Editing a minibinder against VraR

The target is the response regulator protein VraR from Microcystis, possibly a single domain of it.

Target sequence: MMTSETYRERKMIITKPREPIKVLIADDHELTCLGLKILISQQQDCQVVGIAVNGQQAIDLAKSCQPDVIILDIQMPVLDGHSAAIQIKQFDPYIRIIAYSSLPKLPMEKNNQSIAFDLYCSKDISSQALIKAIDDLGKLAQSDKDQFRRVG

Starting minibinder sequence: NEEEEEIEELEEELEEAIRDFPKLLKLFIYHFKKYLKEKDKEKRKKMKRQLIKYGEILISSLIEIFEMEEELEKRQ

In silico complex, binder last:
């Protein structure tokens, strides 16, 4: 017989020895930030660890919060998201970065631009598809960190 | 103990959700008013899609708040 269904549902993740996926949101649009925060916080296996409103804040929070996944707006006006992604990958290549854009996939140079983003998502993507992308990339980031910790 | 920690975490999560819901609602209303004033057909289509998405998030947040309240009552 099942125990409390609500309690069991909240405990199903416990059988997986894995920390919550740490997510950083970087977007200068207030509605996007709060909406994403609420959406991601509804996921038991995800945690919002910071919200940045420009590229420099994204870099600073990536260093201090050590997220697994960053949802990064490409079109931020001060330090653009591409420049921020490059700098973040330079100090921690295991952080997974989702380019989050209102535009169709932009043409990309083959140099550091293609290396800086792990996935490109339209802001029109469904909430379910975005959560799946976060989960998939977050699990990869955590697996890489576990392997690095063992070697170190 | 583990059950006490789980209840505290649920209470903190509920308090945060209750704090965030009115903020999202206020932003939604603000952007809905902007949509009503927008005359460019293509911009209106995009604003409509985004408003629908955030409306869905508002509803899911409200449902989650009530579910957390019920779970806390159940554990008392």
């Amino acid at each position: 017989m099942m125990t409390s269904e609500t309690y069991r549902e909240r405990k199903m993740i416990i059988t997986k020895p894995r920390e919550p996926i740490k997510v950083l949101i970087a977007d200068d649009h207030e509605l996007t930030c709060l909406g994403l925060k609420i959406l991601i916080s509804q996921q038991q296996d995800c945690q919002v660890v910071g919200i940045a409103v420009n590229g420099q804040q994204a870099i600073d929070l990536a260093k201090s919060c050590q997220p697994d996944v960053i949802i990064l707006d490409i079109q931020m006006p001060v330090l653009d998201g591409h420049s921020a992604a490059i700098q973040i990958k330079q100090f921690d290549p295991y952080i997974r970065i989702i380019a989050y854009s209102s535009l169709p996939k932009l043409p990309m140079e083959k140099n550091n631009q293609s290396i800086a983003f792990d996935l490109y998502c339209s802001k029109d993507i469904s909430s379910q598809a975005l959560i799946k992308a976060i989960d998939d990339l977050g699990k990869l980031a955590q697996s890489d960190k576990d392997q690095f910790r063992r070697v170190g | 103990n583990e059950e006490e920690e789980e209840i505290e975490e649920l209470e903190e999560e509920l308090e945060e959700a209750i704090r965030d819901f009115p903020k999202l609602l206020k932003l939604f209303i603000y952007h809905f008013k902007k949509y009503l004033k927008e005359k460019d057909k293509e911009k209106r289509k995009k604003m409509k899609r985004q408003l629908i998405k955030y409306g869905e998030i508002l509803i899911s947040s409200l449902i989650e708040i009530f579910e957390m309240e019920e779970e806390l009552e159940k554990r008392q």

Every structure described here, like every gain, loss or tie, is a computed estimate and has not been measured.

Suppose the binder carries p.Lys74Ala. Is it predicted to become a poorer binder of the target?

Result: no, about as good as before. Binder Lys74, near the end of helix 2, only grazes target Ser4, and alanine makes no lasting contact. Elsewhere, binder Ile57 picks up target Leu39, while binder Tyr54 loses its hydrogen bond and packing with target Thr32. The starting design remains the incumbent, the best so far and the base for the next edit.

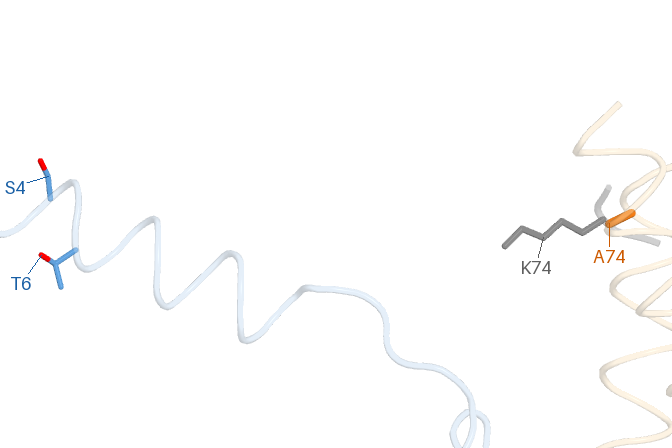
The p.Lys74Ala edit near target Ser4 and Thr6, with the old side chain in gray, the new one in orange and target residues in blue. Throughout, dashed lines are the polar contacts of just the one model drawn; the text follows the consensus of the predictions, so the two can differ.

Is tighter or looser binding expected after p.Asn1Ser + p.Glu5Lys + p.Lys23Glu?

Result: neither, really. Binder positions 1 and 5, at the start of the chain, have no stable contact with the target before or after. Position 23 in helix 1 skims target Leu34 whichever charge it carries. The hydrogen bond from binder Tyr54 to target Thr32 disappears again at no evident cost, and the incumbent stays.

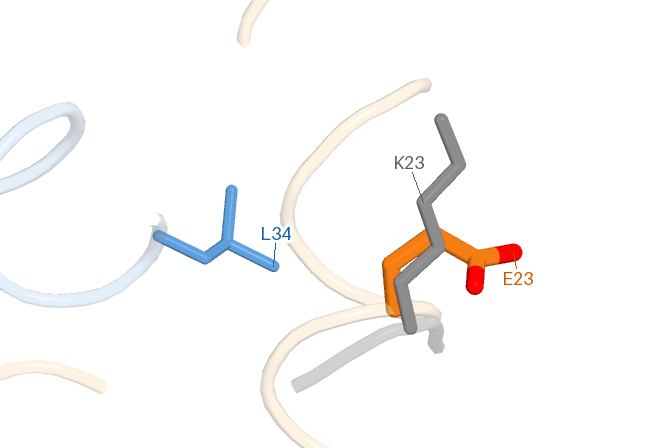
The p.Lys23Glu edit beside target Leu34.

What's the predicted binding outcome of p.Glu64His?

Result: a large improvement. Binder Glu64 in helix 2 rests against target Gln42, and histidine does the same, so the contacts alone don't explain the gain. One possibility is that a mostly neutral ring is easier to shield from water at an interface than a charged carboxylate. The design with His64 becomes the incumbent.

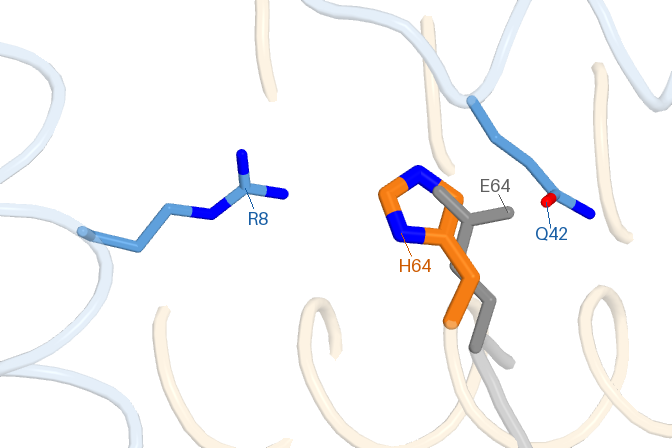
The p.Glu64His edit with target Arg8 and Gln42.

Relative to the incumbent, what binding outcome is expected of p.Ile57Val + p.Ile63Lys + p.Glu70Ala?

Result: likely comparable. All three edits lie in helix 2. Binder Ile57 sits against target Gly35 and Ile38, and valine, one carbon smaller but still hydrophobic, keeps only Ile38. Binder positions 63 and 70 do not engage the target in either form. Binder Gln50 also loses a hydrogen bond to target Asp124. None of these edits is carried forward.

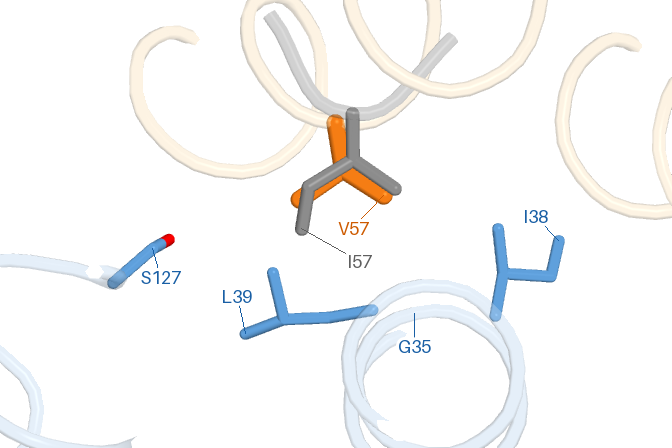
The p.Ile57Val edit among target Gly35, Ile38, Leu39 and Ser127.

Could you tell me whether p.Leu24Asp improves this binder's predicted affinity?

Result: no, predicted affinity drops sharply. Binder Leu24 in helix 1 lies on a nonpolar stretch of target helix formed by Leu34, Gly35 and Ile38. With aspartate there, the binder can no longer be placed reliably on the target. The likely trouble is that a short, charged side chain would have to shed water against a surface that offers little in return. Leu24 stays.

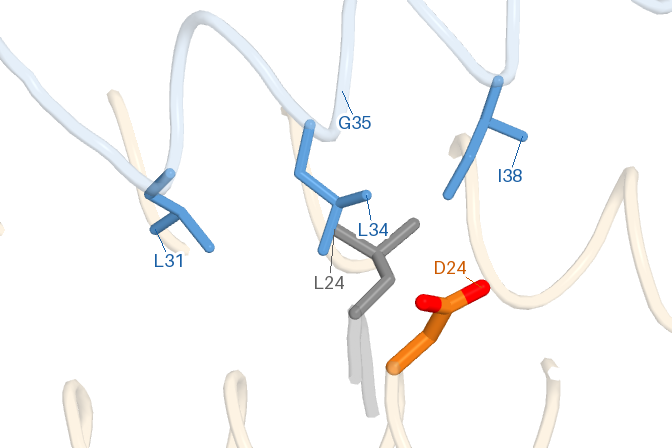
The p.Leu24Asp edit with target Leu31, Leu34, Gly35 and Ile38.

Does p.Leu24Ile leave predicted binding intact?

Result: no, it is expected to impair binding. Isoleucine still meets target Leu34 and Ile38, but trades target Gly35 for Leu31. It has the same atoms as leucine and branches closer to the backbone, which suggests that this site cares about shape as well as hydrophobicity. The incumbent keeps its leucine.

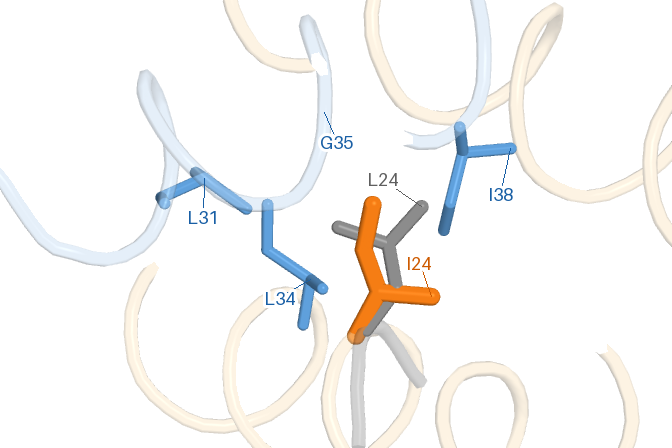
The p.Leu24Ile edit with target Leu31, Leu34, Gly35 and Ile38.

Suppose p.Tyr54His is present. Is the design predicted to be a poorer binder?

Result: no, a better one. Binder Tyr54 in helix 2 leans on target Leu31, Thr32 and Gly35. The smaller histidine keeps only Leu31, but adds a hydrogen bond to that residue's backbone. A well-placed polar bond may be worth more here than the broader coverage of tyrosine. His54 joins His64 in the new incumbent.

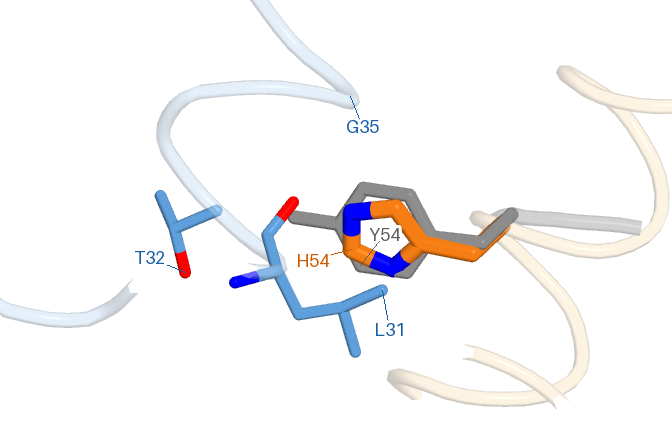
The p.Tyr54His edit beside target Leu31, Thr32 and Gly35.

Is modelled binding tighter or looser after p.Leu27Phe?

Result: much looser. Binder Leu27 in helix 1 nestles against target Glu30, Leu31 and Leu34. The phenylalanine design yields no trustworthy bound arrangement, so there are no new contacts to inspect. Since both side chains are hydrophobic, a reasonable guess is that the rigid ring is too bulky for the space. The edit is dropped.

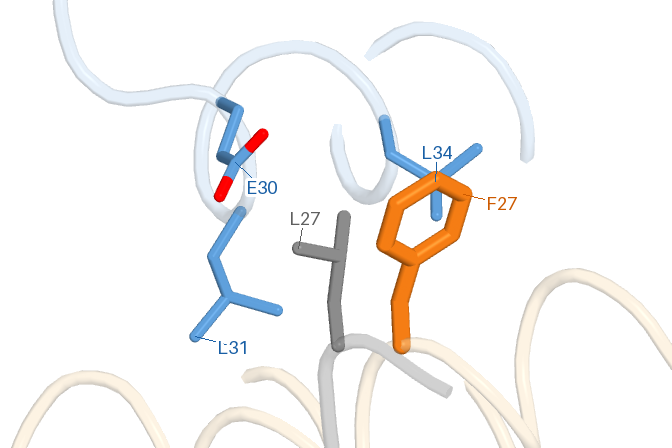
The p.Leu27Phe edit with target Glu30, Leu31 and Leu34.

What's the computed effect of p.Ser60Ala on binding?

Result: a reduction. Binder Ser60 in helix 2 forms a hydrogen bond with target Gln42. Alanine lacks the hydroxyl and only brushes that residue. Because so little else distinguishes the two side chains, the missing bond is the probable cause, and the incumbent retains Ser60.

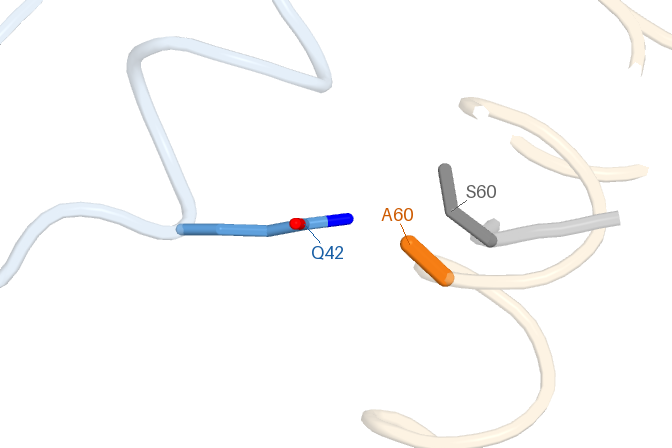
The p.Ser60Ala edit beside target Gln42.

How is a design with p.Asp20Ala + p.Leu24Phe + p.Arg49Lys expected to bind relative to the incumbent?

Result: likely less well. In helix 1, replacing binder Asp20 removes a salt bridge to target Lys37 and contact with target Leu34, leaving only Ile38. Binder Phe24 spreads beyond target Leu34 and Ile38 onto Leu31 and Gly35. In helix 2, binder Lys49 keeps arginine's salt bridge to target Asp124 but loses its packing. Elsewhere, binder His31 reaches target His29, and binder His54 loses its bond to the backbone of target Leu31.

The lost salt bridge and crowding by phenylalanine are both plausible causes, but the design cannot separate them. All three edits are left behind.

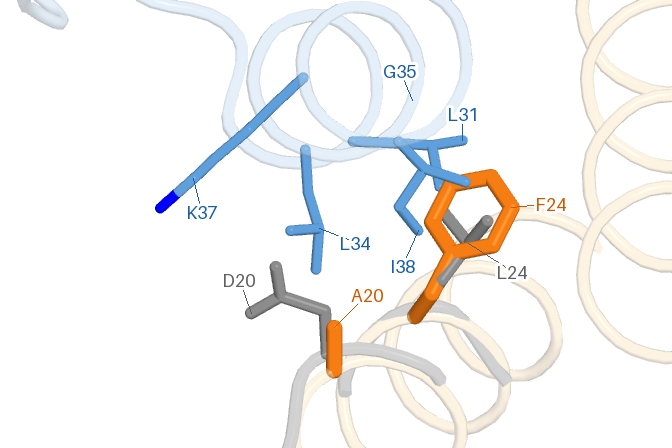
The p.Leu24Phe and p.Asp20Ala edits with target Leu31, Leu34, Gly35, Lys37 and Ile38.

Can you tell whether p.Leu27Ala improves the computed affinity?

Result: no, computed affinity drops. Alanine still touches target Glu30 and Leu31 but falls short of Leu34. Binder Asp20 also slips off target Leu34, while binder Lys23 moves onto it and binder His31 meets target His29. With both a larger and a smaller side chain faring worse, position 27 appears to need something close to leucine's size. Leu27 stays.

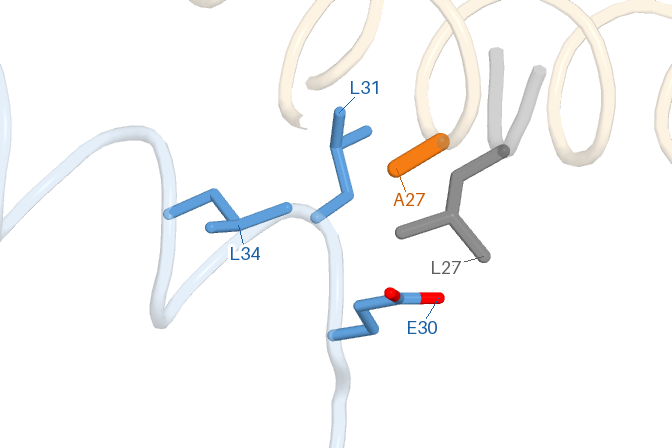
The p.Leu27Ala edit with target Glu30, Leu31 and Leu34.

Does p.His64Asp leave modelled binding intact?

Result: no, it is predicted to impair binding severely. Binder His64 lies against target Gln42, which the short aspartate hardly reaches. Both acidic residues seen at this position do far worse than histidine, even though glutamate keeps the contact. That points to negative charge as a liability here, perhaps compounded by poor reach. His64 is retained.

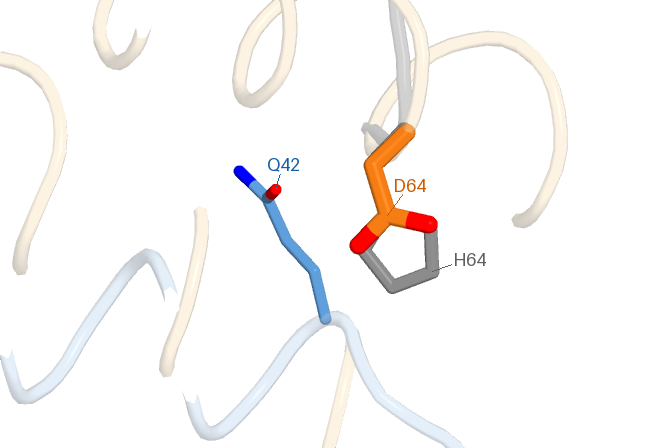
The p.His64Asp edit beside target Gln42.

Suppose the incumbent acquires p.Arg49Asn. Is it expected to become a poorer binder?

Result: no, about as good as before. Binder Arg49 presses against target Asp124 and forms a salt bridge with it, whereas asparagine makes only glancing contact. The pairing apparently contributes little, as often happens when water competes for charges at a protein surface. With no gain, the incumbent keeps Arg49.

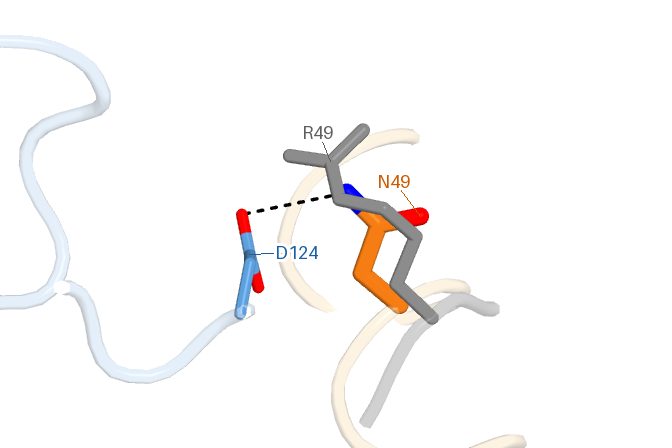
The p.Arg49Asn edit beside target Asp124.

Is predicted binding tighter or looser after p.Phe28Leu + p.Lys46Arg + p.Lys53Trp?

Result: tighter. Binder Lys53 in helix 2 donates hydrogen bonds to target Tyr100 and to the backbone of target Lys123 and Ile125. Tryptophan keeps only the Ile125 bond, but lays its ring against target Leu39 and Ser127. Nearby, binder Ile57 shifts from target Gly35 to Leu39.

The other edits change less. Binder position 28 in helix 1 gives up a faint contact with target Leu31, and position 46 in helix 2 gains one with target Ser102. Better coverage of nonpolar Leu39 could explain the improvement, but no edit is tested alone, so the credit belongs to the set. All three enter the new incumbent.

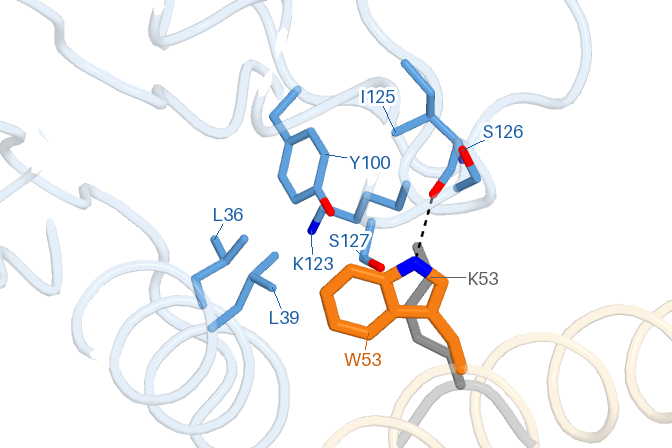
The p.Lys53Trp edit among target residues including Leu39, Tyr100, Lys123, Ile125 and Ser127.

What's the expected binding outcome of p.Glu13Asp + p.Ile57Trp + p.Lys74Arg?

Result: a large reduction. Shortening binder Glu13 in helix 1 breaks its salt bridge with target Lys11. Binder Trp57 keeps isoleucine's contacts with target Ile38 and Leu39 and extends to Gln42 and Ser127, while binder position 74 loses its light touch on target Ser4. A second bulky ring one turn from binder Trp53 may crowd the interface, or the salt bridge may matter, or both. The incumbent is unchanged.

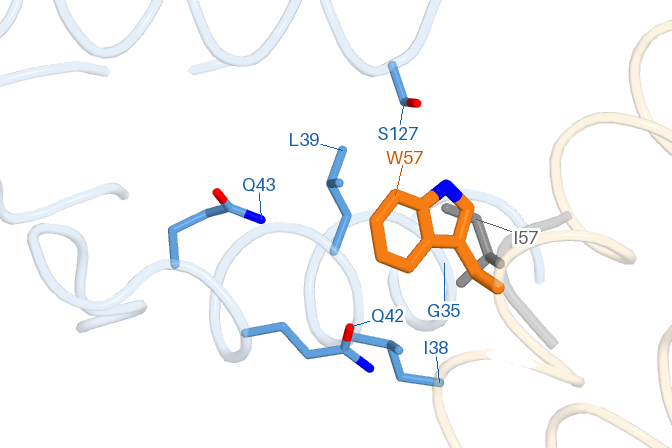
The p.Ile57Trp edit among target residues including Ile38, Leu39, Gln42 and Ser127.

Relative to the incumbent, what binding is predicted with p.Lys74Leu?

Result: likely comparable. Leucine lacks the marginal contact that binder Lys74 has with target Ser4, just as alanine does. Neither substitution makes an appreciable difference, which suggests that this position lies outside the working interface. Lys74 remains.

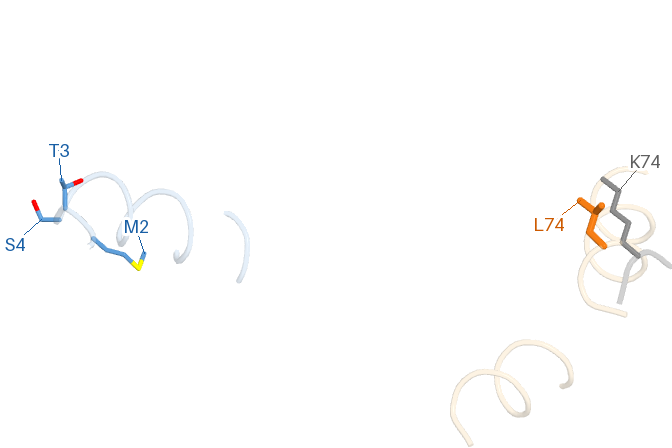
The p.Lys74Leu edit near target Met2, Thr3 and Ser4.

Could you say whether p.Ile57Gln improves the modelled affinity?

Result: no, modelled affinity drops. Glutamine stays on target Leu39 and adds a hydrogen bond to target Ser127, but it lets go of target Ile38, and binder Trp53 loses its own contact with Ser127. The new bond apparently fails to repay the lost packing. With valine tolerated and tryptophan part of a much poorer design, a compact hydrophobic residue seems to suit this position. Ile57 stays.

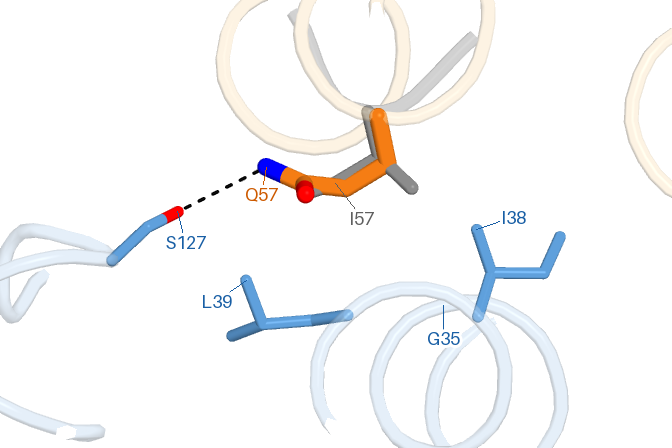
The p.Ile57Gln edit among target Gly35, Ile38, Leu39 and Ser127.

Does p.His31Phe leave predicted binding intact?

Result: yes, essentially untouched. Binder His31 in helix 1 rests on target Leu31, and phenylalanine keeps that contact while also reaching target His29. Either ring seems adequate, and the added contact brings no clear benefit, so the edit is not adopted.

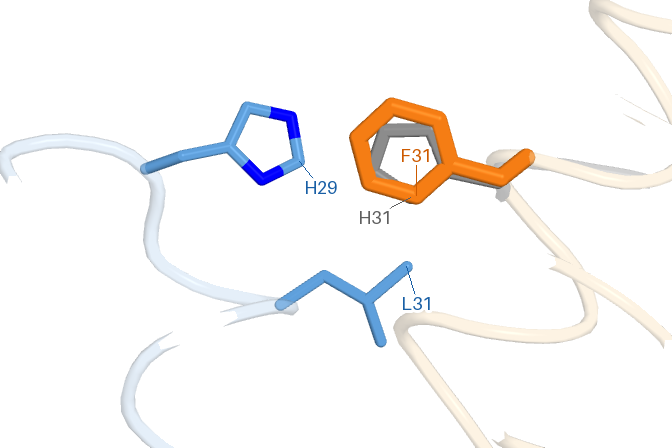
The p.His31Phe edit beside target His29 and Leu31.

The best design overall carries p.Phe28Leu + p.Lys46Arg + p.Lys53Trp + p.Tyr54His + p.Glu64His. It is predicted to bind far better than the starting design, and its interface is modelled with confidence.

Final sequence: NEEEEEIEELEEELEEAIRDFPKLLKLLIYHFKKYLKEKDKEKRKRMKRQLIWHGEILISSLIHIFEMEEELEKRQ

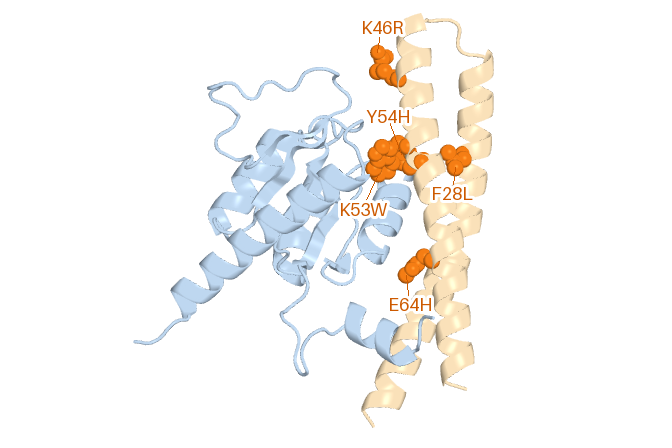
The whole final complex, with the target in pale blue, the binder in pale orange and the side chains that differ from the start as orange spheres.

The predictions favor a binder that covers the target's nonpolar strip of Leu31, Leu34, Ile38 and Leu39 with closely fitting aliphatic side chains. That means leucine at binder positions 24 and 27, and isoleucine or perhaps valine at 57. Around this core, they favor binder His54 bonding to the backbone of target Leu31, and binder Ser60 and His64 meeting target Gln42. Binder Trp53, which combines ring packing with a backbone hydrogen bond, is favored in the company of Leu28 and Arg46.

The best design also keeps salt bridges from binder Glu13 to target Lys11 and from binder Glu16 and Asp20 to target Lys37, although their individual worth is untested. Binder positions 31, 49 and 74 look tolerant of change. The predictions argue against an acid at binder position 24 or 64, isoleucine at 24, alanine or phenylalanine at 27, glutamine at 57 and loss of the hydroxyl at 60. Large rings at 24 and 57 are suspect too: they touch more of the target, yet each appears only in a combination predicted to bind less well.